# Changing a minibinder against a DUF3277 family protein

The target is a protein of the DUF3277 family, and the sequence used here may be one domain of it. The site is a surface made mostly of strands, bordered by loops and a short helical stretch. A 63-residue minibinder lies against it with two helices.

Target sequence: MSDILIGNYSPEEVTIVISAAGASEQITGFADGTFISATRLVAASEPYIGSDITGGRVKRRNRSMNVTITLHQYAASNTFLQALQRADEEDSGNRYVASCTIKDNSGQTLFFSNQTIIATTPDVTFSSTTETRDWTLFMFNTDNQIGGNTLISDSTVQAIETLGGEVDAKWRVNA

Starting binder: SNPPLPGESPEERKMRLVRILQRRLMDIWLEFEAAGDDSDEAQDEKDRQMDRALADFYRDLAQ

Here is the predicted structure of the unmutated complex.
Amino acid sequence: MSDILIGNYSPEEVTIVISAAGASEQITGFADGTFISATRLVAASEPYIGSDITGGRVKRRNRSMNVTITLHQYAASNTFLQALQRADEEDSGNRYVASCTIKDNSGQTLFFSNQTIIATTPDVTFSSTTETRDWTLFMFNTDNQIGGNTLISDSTVQAIETLGGEVDAKWRVNA
Amino acid sequence: SNPPLPGESPEERKMRLVRILQRRLMDIWLEFEAAGDDSDEAQDEKDRQMDRALADFYRDLAQ
Repeated sequence: MSDILIGNYSPEEVTIVISAAGASEQITGFADGTFISATRLVAASEPYIGSDITGGRVKRRNRSMNVTITLHQYAASNTFLQALQRADEEDSGNRYVASCTIKDNSGQTLFFSNQTIIATTPDVTFSSTTETRDWTLFMFNTDNQIGGNTLISDSTVQAIETLGGEVDAKWRVNA
Repeated sequence: SNPPLPGESPEERKMRLVRILQRRLMDIWLEFEAAGDDSDEAQDEKDRQMDRALADFYRDLAQ
């Protein structure tokens, strides 16, 4: 007997918490459409091909990420992010380097870095319609747990464990 | 274990659990940074501890 595995994804279950210098804020006011994009800054492997057609790869364990958060112009979180960016820009040290946690509470995906900065201020536009603002964060040496939203079959759990990974009981079909 | 608090909505609980997770991840990060060991073995142990923090989060969410 086989069942169709159906996952669940609720965009409102994606949370971002940013903490710095004793302040902590859940980011709210995400724009419609794509509101979070996370991209590795350094590829996990960089290939090299020598002049005699031999080659290899350089492995990189640097998991730092460029993260874009898109907020609508009304969001109060714009004011929080601007205040944090300004404080960090004016500080001569690292007092305002932040912790950032991005968690999909409806799934397995987590990004965390205790070395997060706001890269710059977003471009700001005003028009006769609602506009959005793209806040770019650099999350250095991020803990990246990328996963799905569907329970994982025993055979797939076994394959993951063979690779040295773990699947939490919550995400197993037969847990 | 982090059971629901009196009068706590499900949404409030999820956010509290995320903040607890963040605090644990921060503590793990700071512990390994203070140790000053940048070996692959140390990084692997840091990753394992972060995985355990995430597992505890899932257990709490299920309550």

All structures and binding effects here are inferred by computation, not observed. Each trial is compared with the reference, meaning the best design so far. Changed residues always belong to the binder, and the residues they touch belong to the target.

## Helix 1 and the surface around target F112

Trial 1. What does L25W do to a helix 1 leucine that rests on target F112?

Result: Predicted affinity falls sharply, and the variant cannot be placed on the target with confidence. Tryptophan is also hydrophobic, but its rigid double ring probably needs more room than this spot offers. The starting design remains the reference.

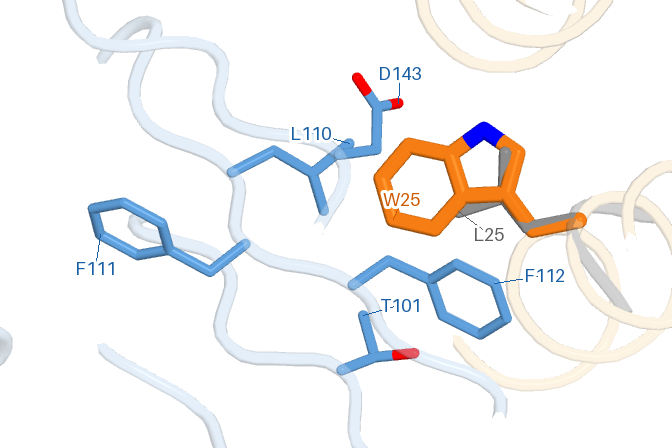
L25W, laid onto the earlier pose near target L110 and F112, with the old side chain gray, the new one orange and target residues blue. Here and below, any dashes link polar atoms that lie close in one sampled model; the text goes by what most predictions agree on, which may be fewer bonds.

Trial 2. How do R19Y, M26L, W29F and F57I fare together? Binder R19 touches target V17 and hydrogen-bonds to S24. Binder M26 lies on S99 and F112, W29 covers F112 through Q115 as well as N141, and F57 meets K103.

Result: Predicted binding is greatly reduced, with no reliable pose, and the set is dropped. Shrinking both aromatic side chains may sacrifice broad packing surfaces, although no single change can be blamed.

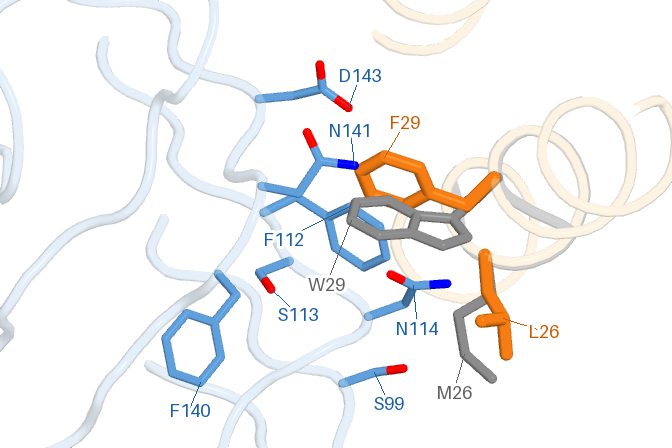
W29F and M26L near target S99, F112, N114 and N141.

## The ends of helix 2

Trial 3. What follows from D40Y, Q43L, D44H and Y58N? At one end, binder D40 and D44 form salt bridges with target R61, which Q43 also touches. At the other, binder Y58 sits against K103, D168, K170 and W171 and hydrogen-bonds to the Q108 backbone.

Result: Predicted affinity drops steeply, the placement is uncertain, and the reference stands. The set removes the acids facing R61 and a ring that asparagine is too small to replace, so either end could be responsible.

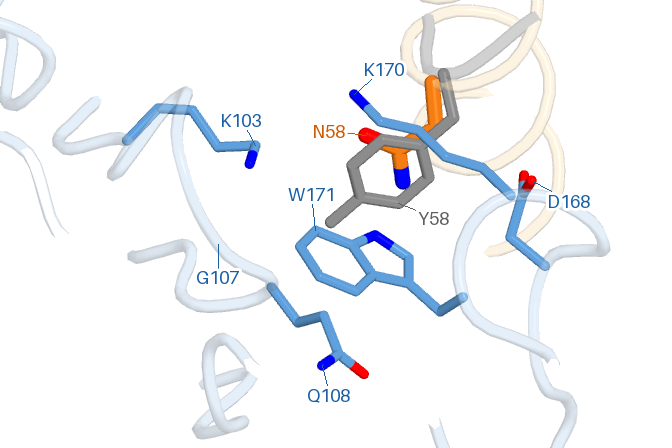
Y58N among target K103, Q108, D168, K170 and W171.

## The middle of helix 1 and its neighbours

Trial 4. Does L21K matter, given that binder L21 only grazes target L110?

Result: Predicted binding is much reduced and no dependable pose emerges, so leucine stays. So light a contact hardly explains the loss. Lysine may bring an unwelcome charge near target L110 and K103, or disturb the binder's own packing.

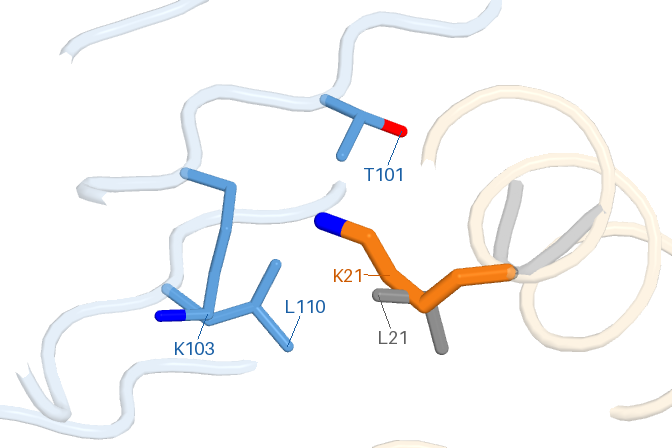
L21K, laid onto the earlier pose beside target T101, K103 and L110.

Trial 5. What happens with Q22L, D40E, Q43M and D44E? Binder Q22 packs against target V17 and T101 and hydrogen-bonds to S19, T101 and the V17 backbone. The other three residues contact target R61.

Result: There is a large fall in predicted affinity, without a trustworthy pose, and the set is discarded. Both acids keep their charge, whereas leucine cannot make glutamine's side-chain hydrogen bonds. That makes Q22L a plausible cause, though it is not tested alone.

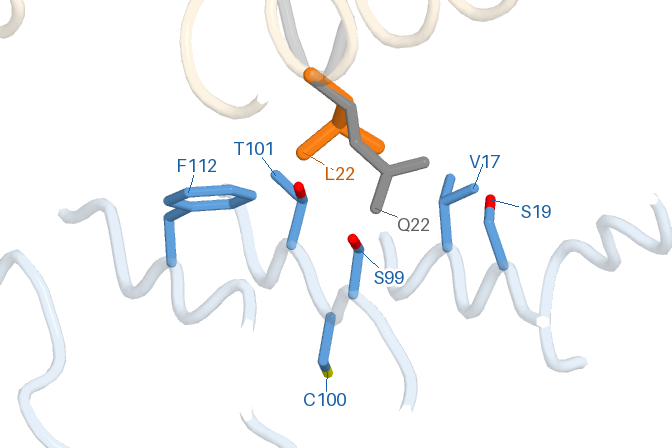
Q22L, laid onto the earlier pose near target V17, S19 and T101.

Trial 6. What is the effect of M15H, L30S, Q43E and D44Y? Binder M15 lies across target T15, V17 and Q26, L30 brushes N114, and Q43 and D44 meet R61.

Result: Predicted binding is strongly reduced, and again the complex cannot be modelled with confidence. The more polar histidine may cover V17 less well than methionine, but the other changes cloud that reading. None is kept.

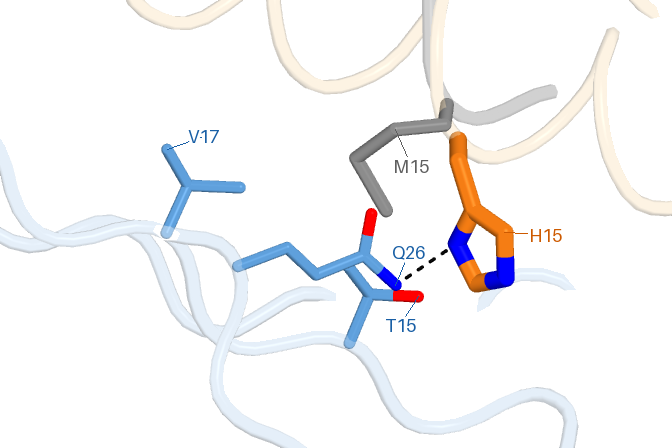
M15H beside target T15, V17 and Q26.

Trial 7. What does M26S do where the binder's methionine rests on target S99 and F112?

Result: Predicted affinity rises, and this variant becomes the reference. Binder S26 hydrogen-bonds to target N114, with the backbone also taking part. A small residue probably lets the helix settle closer to this polar loop, repaying the lost hydrophobic contact.

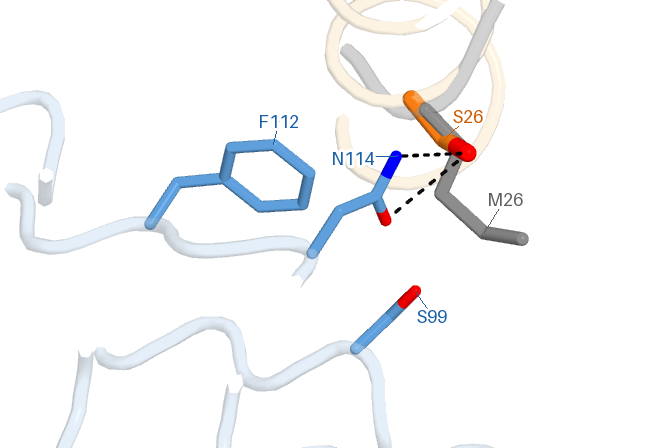
M26S near target S99, F112 and N114.

Trial 8. How does the new reference respond to R19A, L25Y, L30F and Q43N? Binder R19 hydrogen-bonds to target S24, L25 sits on L110 and F112, L30 skims N114, and Q43 touches R61.

Result: Predicted affinity falls a long way, and the set is dropped. The binder adopts a different pose, with Y25 on target K103 and L110, and F30 on L151 and K170. Binder A19 and N43 only brush Q145 and E13, respectively. As in trial 1, a ring at position 25 may fit the original arrangement poorly, though here it is not isolated.

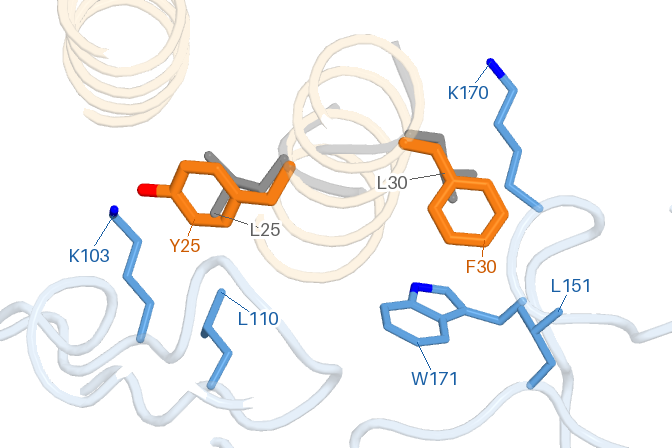
L25Y and L30F near target K103, L110, L151 and K170, with the old binder laid onto the new pose.

## The edges of the interface

Trial 9. What comes of D44P, at a helix 2 aspartate that forms a salt bridge with target R61?

Result: Predicted binding is reduced, so the change is not kept. Proline makes no lasting target contact. Elsewhere, binder R19 gains target V17, but W29 loses F112, S113 and N141, and D51 approaches the like-charged E166. Proline lacks the backbone NH that a helix uses for hydrogen bonding, so these distant shifts suggest a distorted helix.

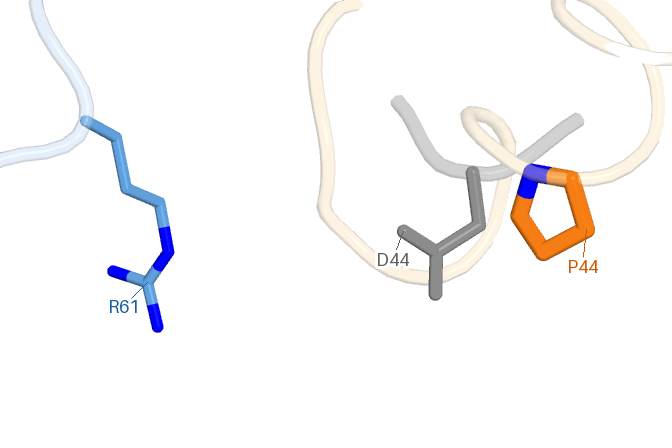
D44P and target R61.

Trial 10. What about R19Y, L30Q, D44Y and L61T? Binder R19 hydrogen-bonds to target S24, and D44 pairs with R61. Binder L30 lightly touches N114, as L61 does N105 and K170.

Result: Predicted binding is essentially unchanged, and the reference is retained. Binder Y19 lies on target V17 and S24 and hydrogen-bonds to the Q26 backbone, T61 hydrogen-bonds to K170, and Q30 still grazes N114. Binder Y44 finds no stable partner, and helix 2 loses contacts with target R61, R63 and F112. Gains may offset losses, but the R61 salt bridge looks dispensable, which points to proline itself in trial 9.

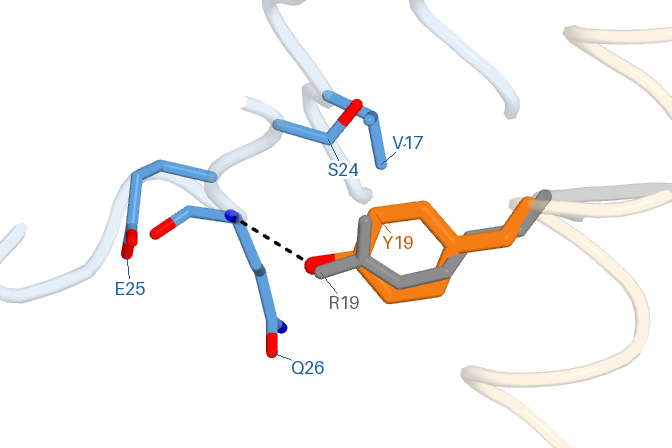
R19Y beside target V17, S24 and Q26.

Trial 11. How do V18L, S26G, L30D and A55E compare with the reference? Binder V18 lightly touches target T15, V17, T101 and N105, and S26 hydrogen-bonds to N114. Binder L30 and A55 just reach N114 and D168, respectively.

Result: Predicted affinity stays about level, and the set is not carried forward. Binder L18 packs against target T15, V17 and K103. G26 only brushes F112 and N114, while D30 takes up hydrogen bonding to N114. Binder E55 lands near the acidic E166 and D168, and packing against target E13 and K103 by binder K14 and F57 is lost. Better packing at position 18 may balance these costs, and glycine's apparent tolerance fits a preference for small residues at 26.

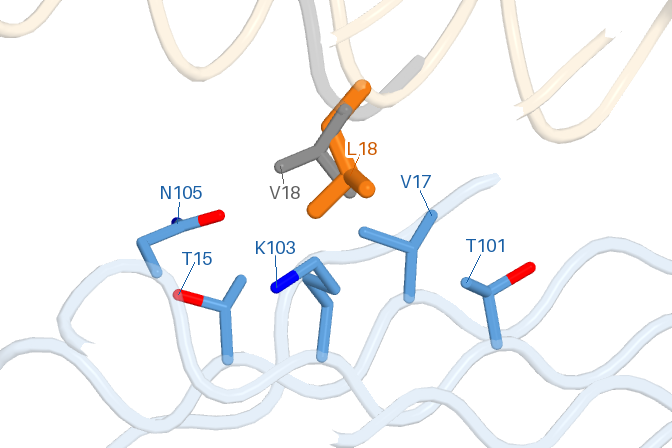
V18L among target T15, V17, T101 and K103.

Trial 12. What do K14R, M15Y, Q43I and M50I do together? Binder K14 packs against target E13 and forms a salt bridge with it. In the reference, binder M15 touches Q26, Q43 touches R61, and M50 lies on F112 and D143.

Result: Predicted binding is improved, and all four changes enter the reference. Binder R14 keeps the salt bridge, hydrogen-bonds to the target E12 backbone, and packs against E12, E13 and N105. Y15 spreads over target V17, E25 and Q26, while the unchanged V18 settles onto T15, V17 and T101. Binder I43 has no persistent contact, I50 keeps only D143, and the R19 hydrogen bond and D44 salt bridge disappear. Arginine's extra hydrogen-bond donors and tyrosine's broad ring probably seat the start of helix 1 better, but the credit belongs to the set.

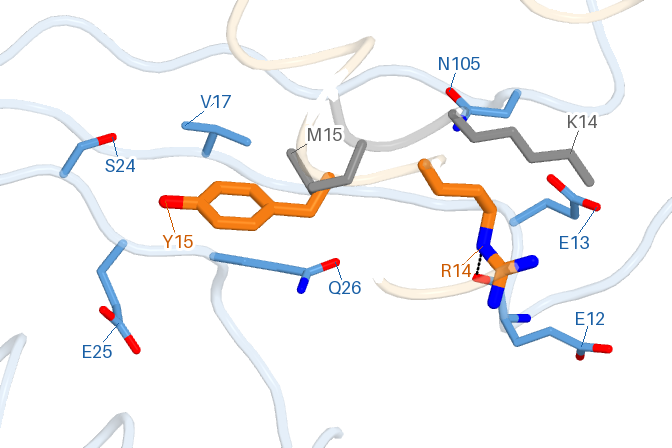
M15Y and K14R near target E12, E13, V17, E25, Q26 and N105.

## Helix 1 along the target strands

Trial 13. What is the effect of Q22F alone? Binder Q22 now hydrogen-bonds to target S19, T101 and the V17 backbone, and packs against S99 and T101.

Result: Predicted affinity falls heavily, so glutamine stays. The binder takes another pose, placing F22 against target K103, Q108, L110, Q145 and W171. Together with trial 5, this suggests that glutamine's hydrogen bonds fix the helix in place in a way that hydrophobic side chains cannot.

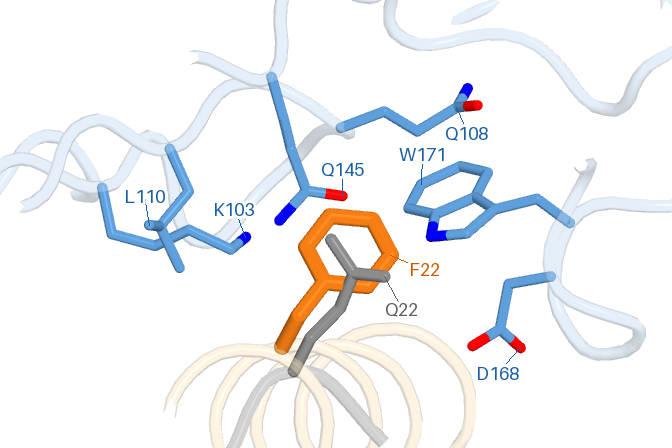
Q22F near target K103, Q108, L110, Q145 and W171, with the old binder laid onto the new pose.

Trial 14. What follows from E11Y, V18P, L25F and F57N? Binder E11 grazes target Q26 and T28, V18 rests on T15, V17 and T101, L25 on L110 and F112, and F57 on K103.

Result: Predicted binding is greatly reduced, and the set is discarded. Binder F25 packs against target T101, L110 and F112, and N57 hydrogen-bonds to K103. However, Y11 holds no contact and P18 only skims the strands. Binder R14 loses its packing on E13 and N105, and Y15 loses V17. Proline may disrupt this part of the helix, though the other changes could contribute.

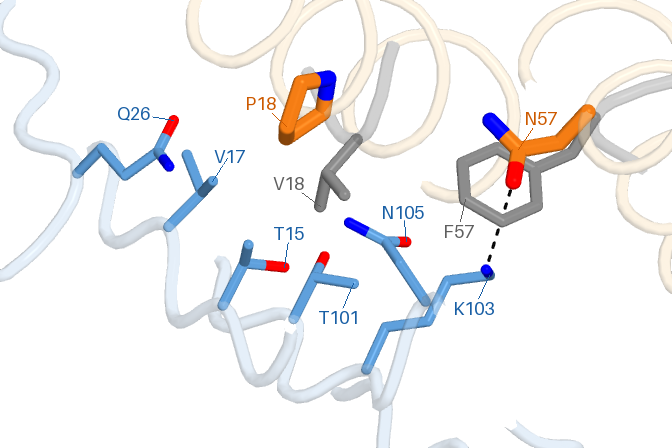
V18P and F57N near target T15, V17, T101 and K103.

Trial 15. What does R14F do? The binder's arginine forms a salt bridge with target E13, hydrogen-bonds to the E12 backbone, and packs against both residues and N105.

Result: Predicted affinity falls, and arginine is retained. F14 still touches target E13 and N105 but makes neither polar interaction. Farther along, binder W29 loses S113, N114 and Q115 and gains D143. This acidic patch appears to reward charge and hydrogen bonding beyond mere bulk.

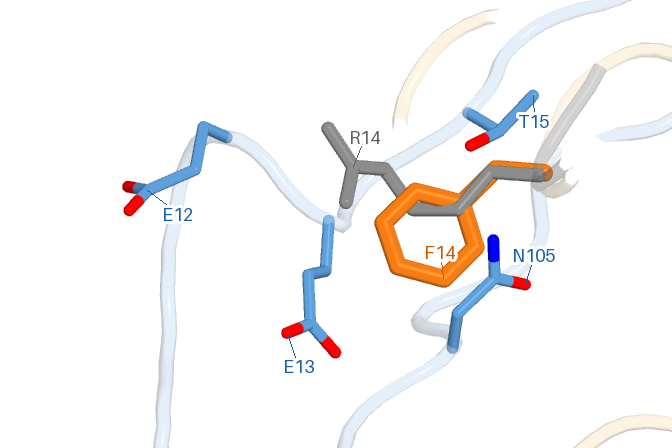
R14F beside target E12, E13 and N105.

Trial 16. How do R14L, K46S, A55S and F57M fare? Binder R14 engages target E12, E13 and N105, and K46 forms a salt bridge with D143. Binder A55 brushes D168, and F57 lies on K103.

Result: Predicted binding is much reduced, with no pose that can be trusted, and the reference stands. Losing the positive charges that face target E13 and D143 is a likely contributor, although the changes cannot be separated.

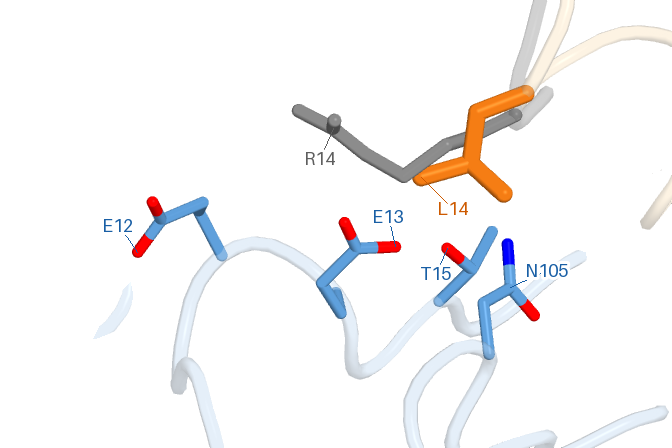
R14L, laid onto the earlier pose near target E12, E13 and N105.

## What this target wants from a binder

The best design is the one from trial 12, carrying K14R, M15Y, M26S, Q43I and M50I. Its predicted binding is greatly improved over the start, and its interface is modelled with confidence.

Final binder: SNPPLPGESPEERRYRLVRILQRRLSDIWLEFEAAGDDSDEAIDEKDRQIDRALADFYRDLAQ

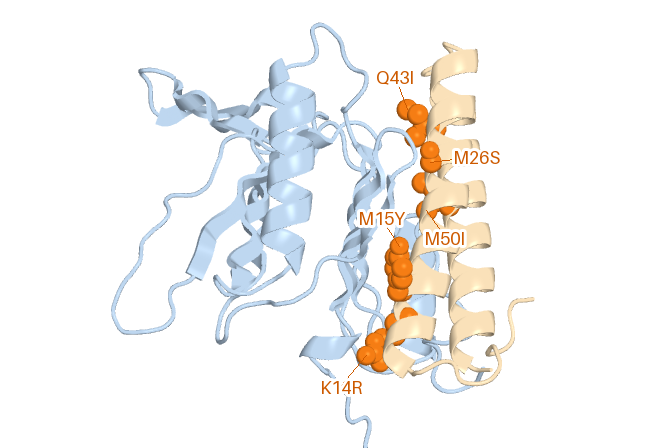
The whole final complex, with the target pale blue, the binder pale orange and the side chains that differ from the start as orange spheres.

On helix 1, the predictions favor a positive residue at binder position 14 facing target E12 and E13, and glutamine at 22 to bond with S19, T101 and the V17 backbone. They favor leucine at 21, leucine at 25 over target L110 and F112, and a small residue such as serine at 26 beside N114. Binder Y15, V18 and W29 supply packing around these positions, though none is tested alone.

On helix 2, the best model pairs binder K46 with target D143 and D51 with Q145, places L54 on L110, and sets the rings of F57 and Y58 against K103. These preferences are less certain, since none is isolated. Contacts with target R61 appear optional.

The predictions disfavor proline within the helices, lysine at 21, large rings at 25, and hydrophobic replacements for the polar residues at 14 and 22.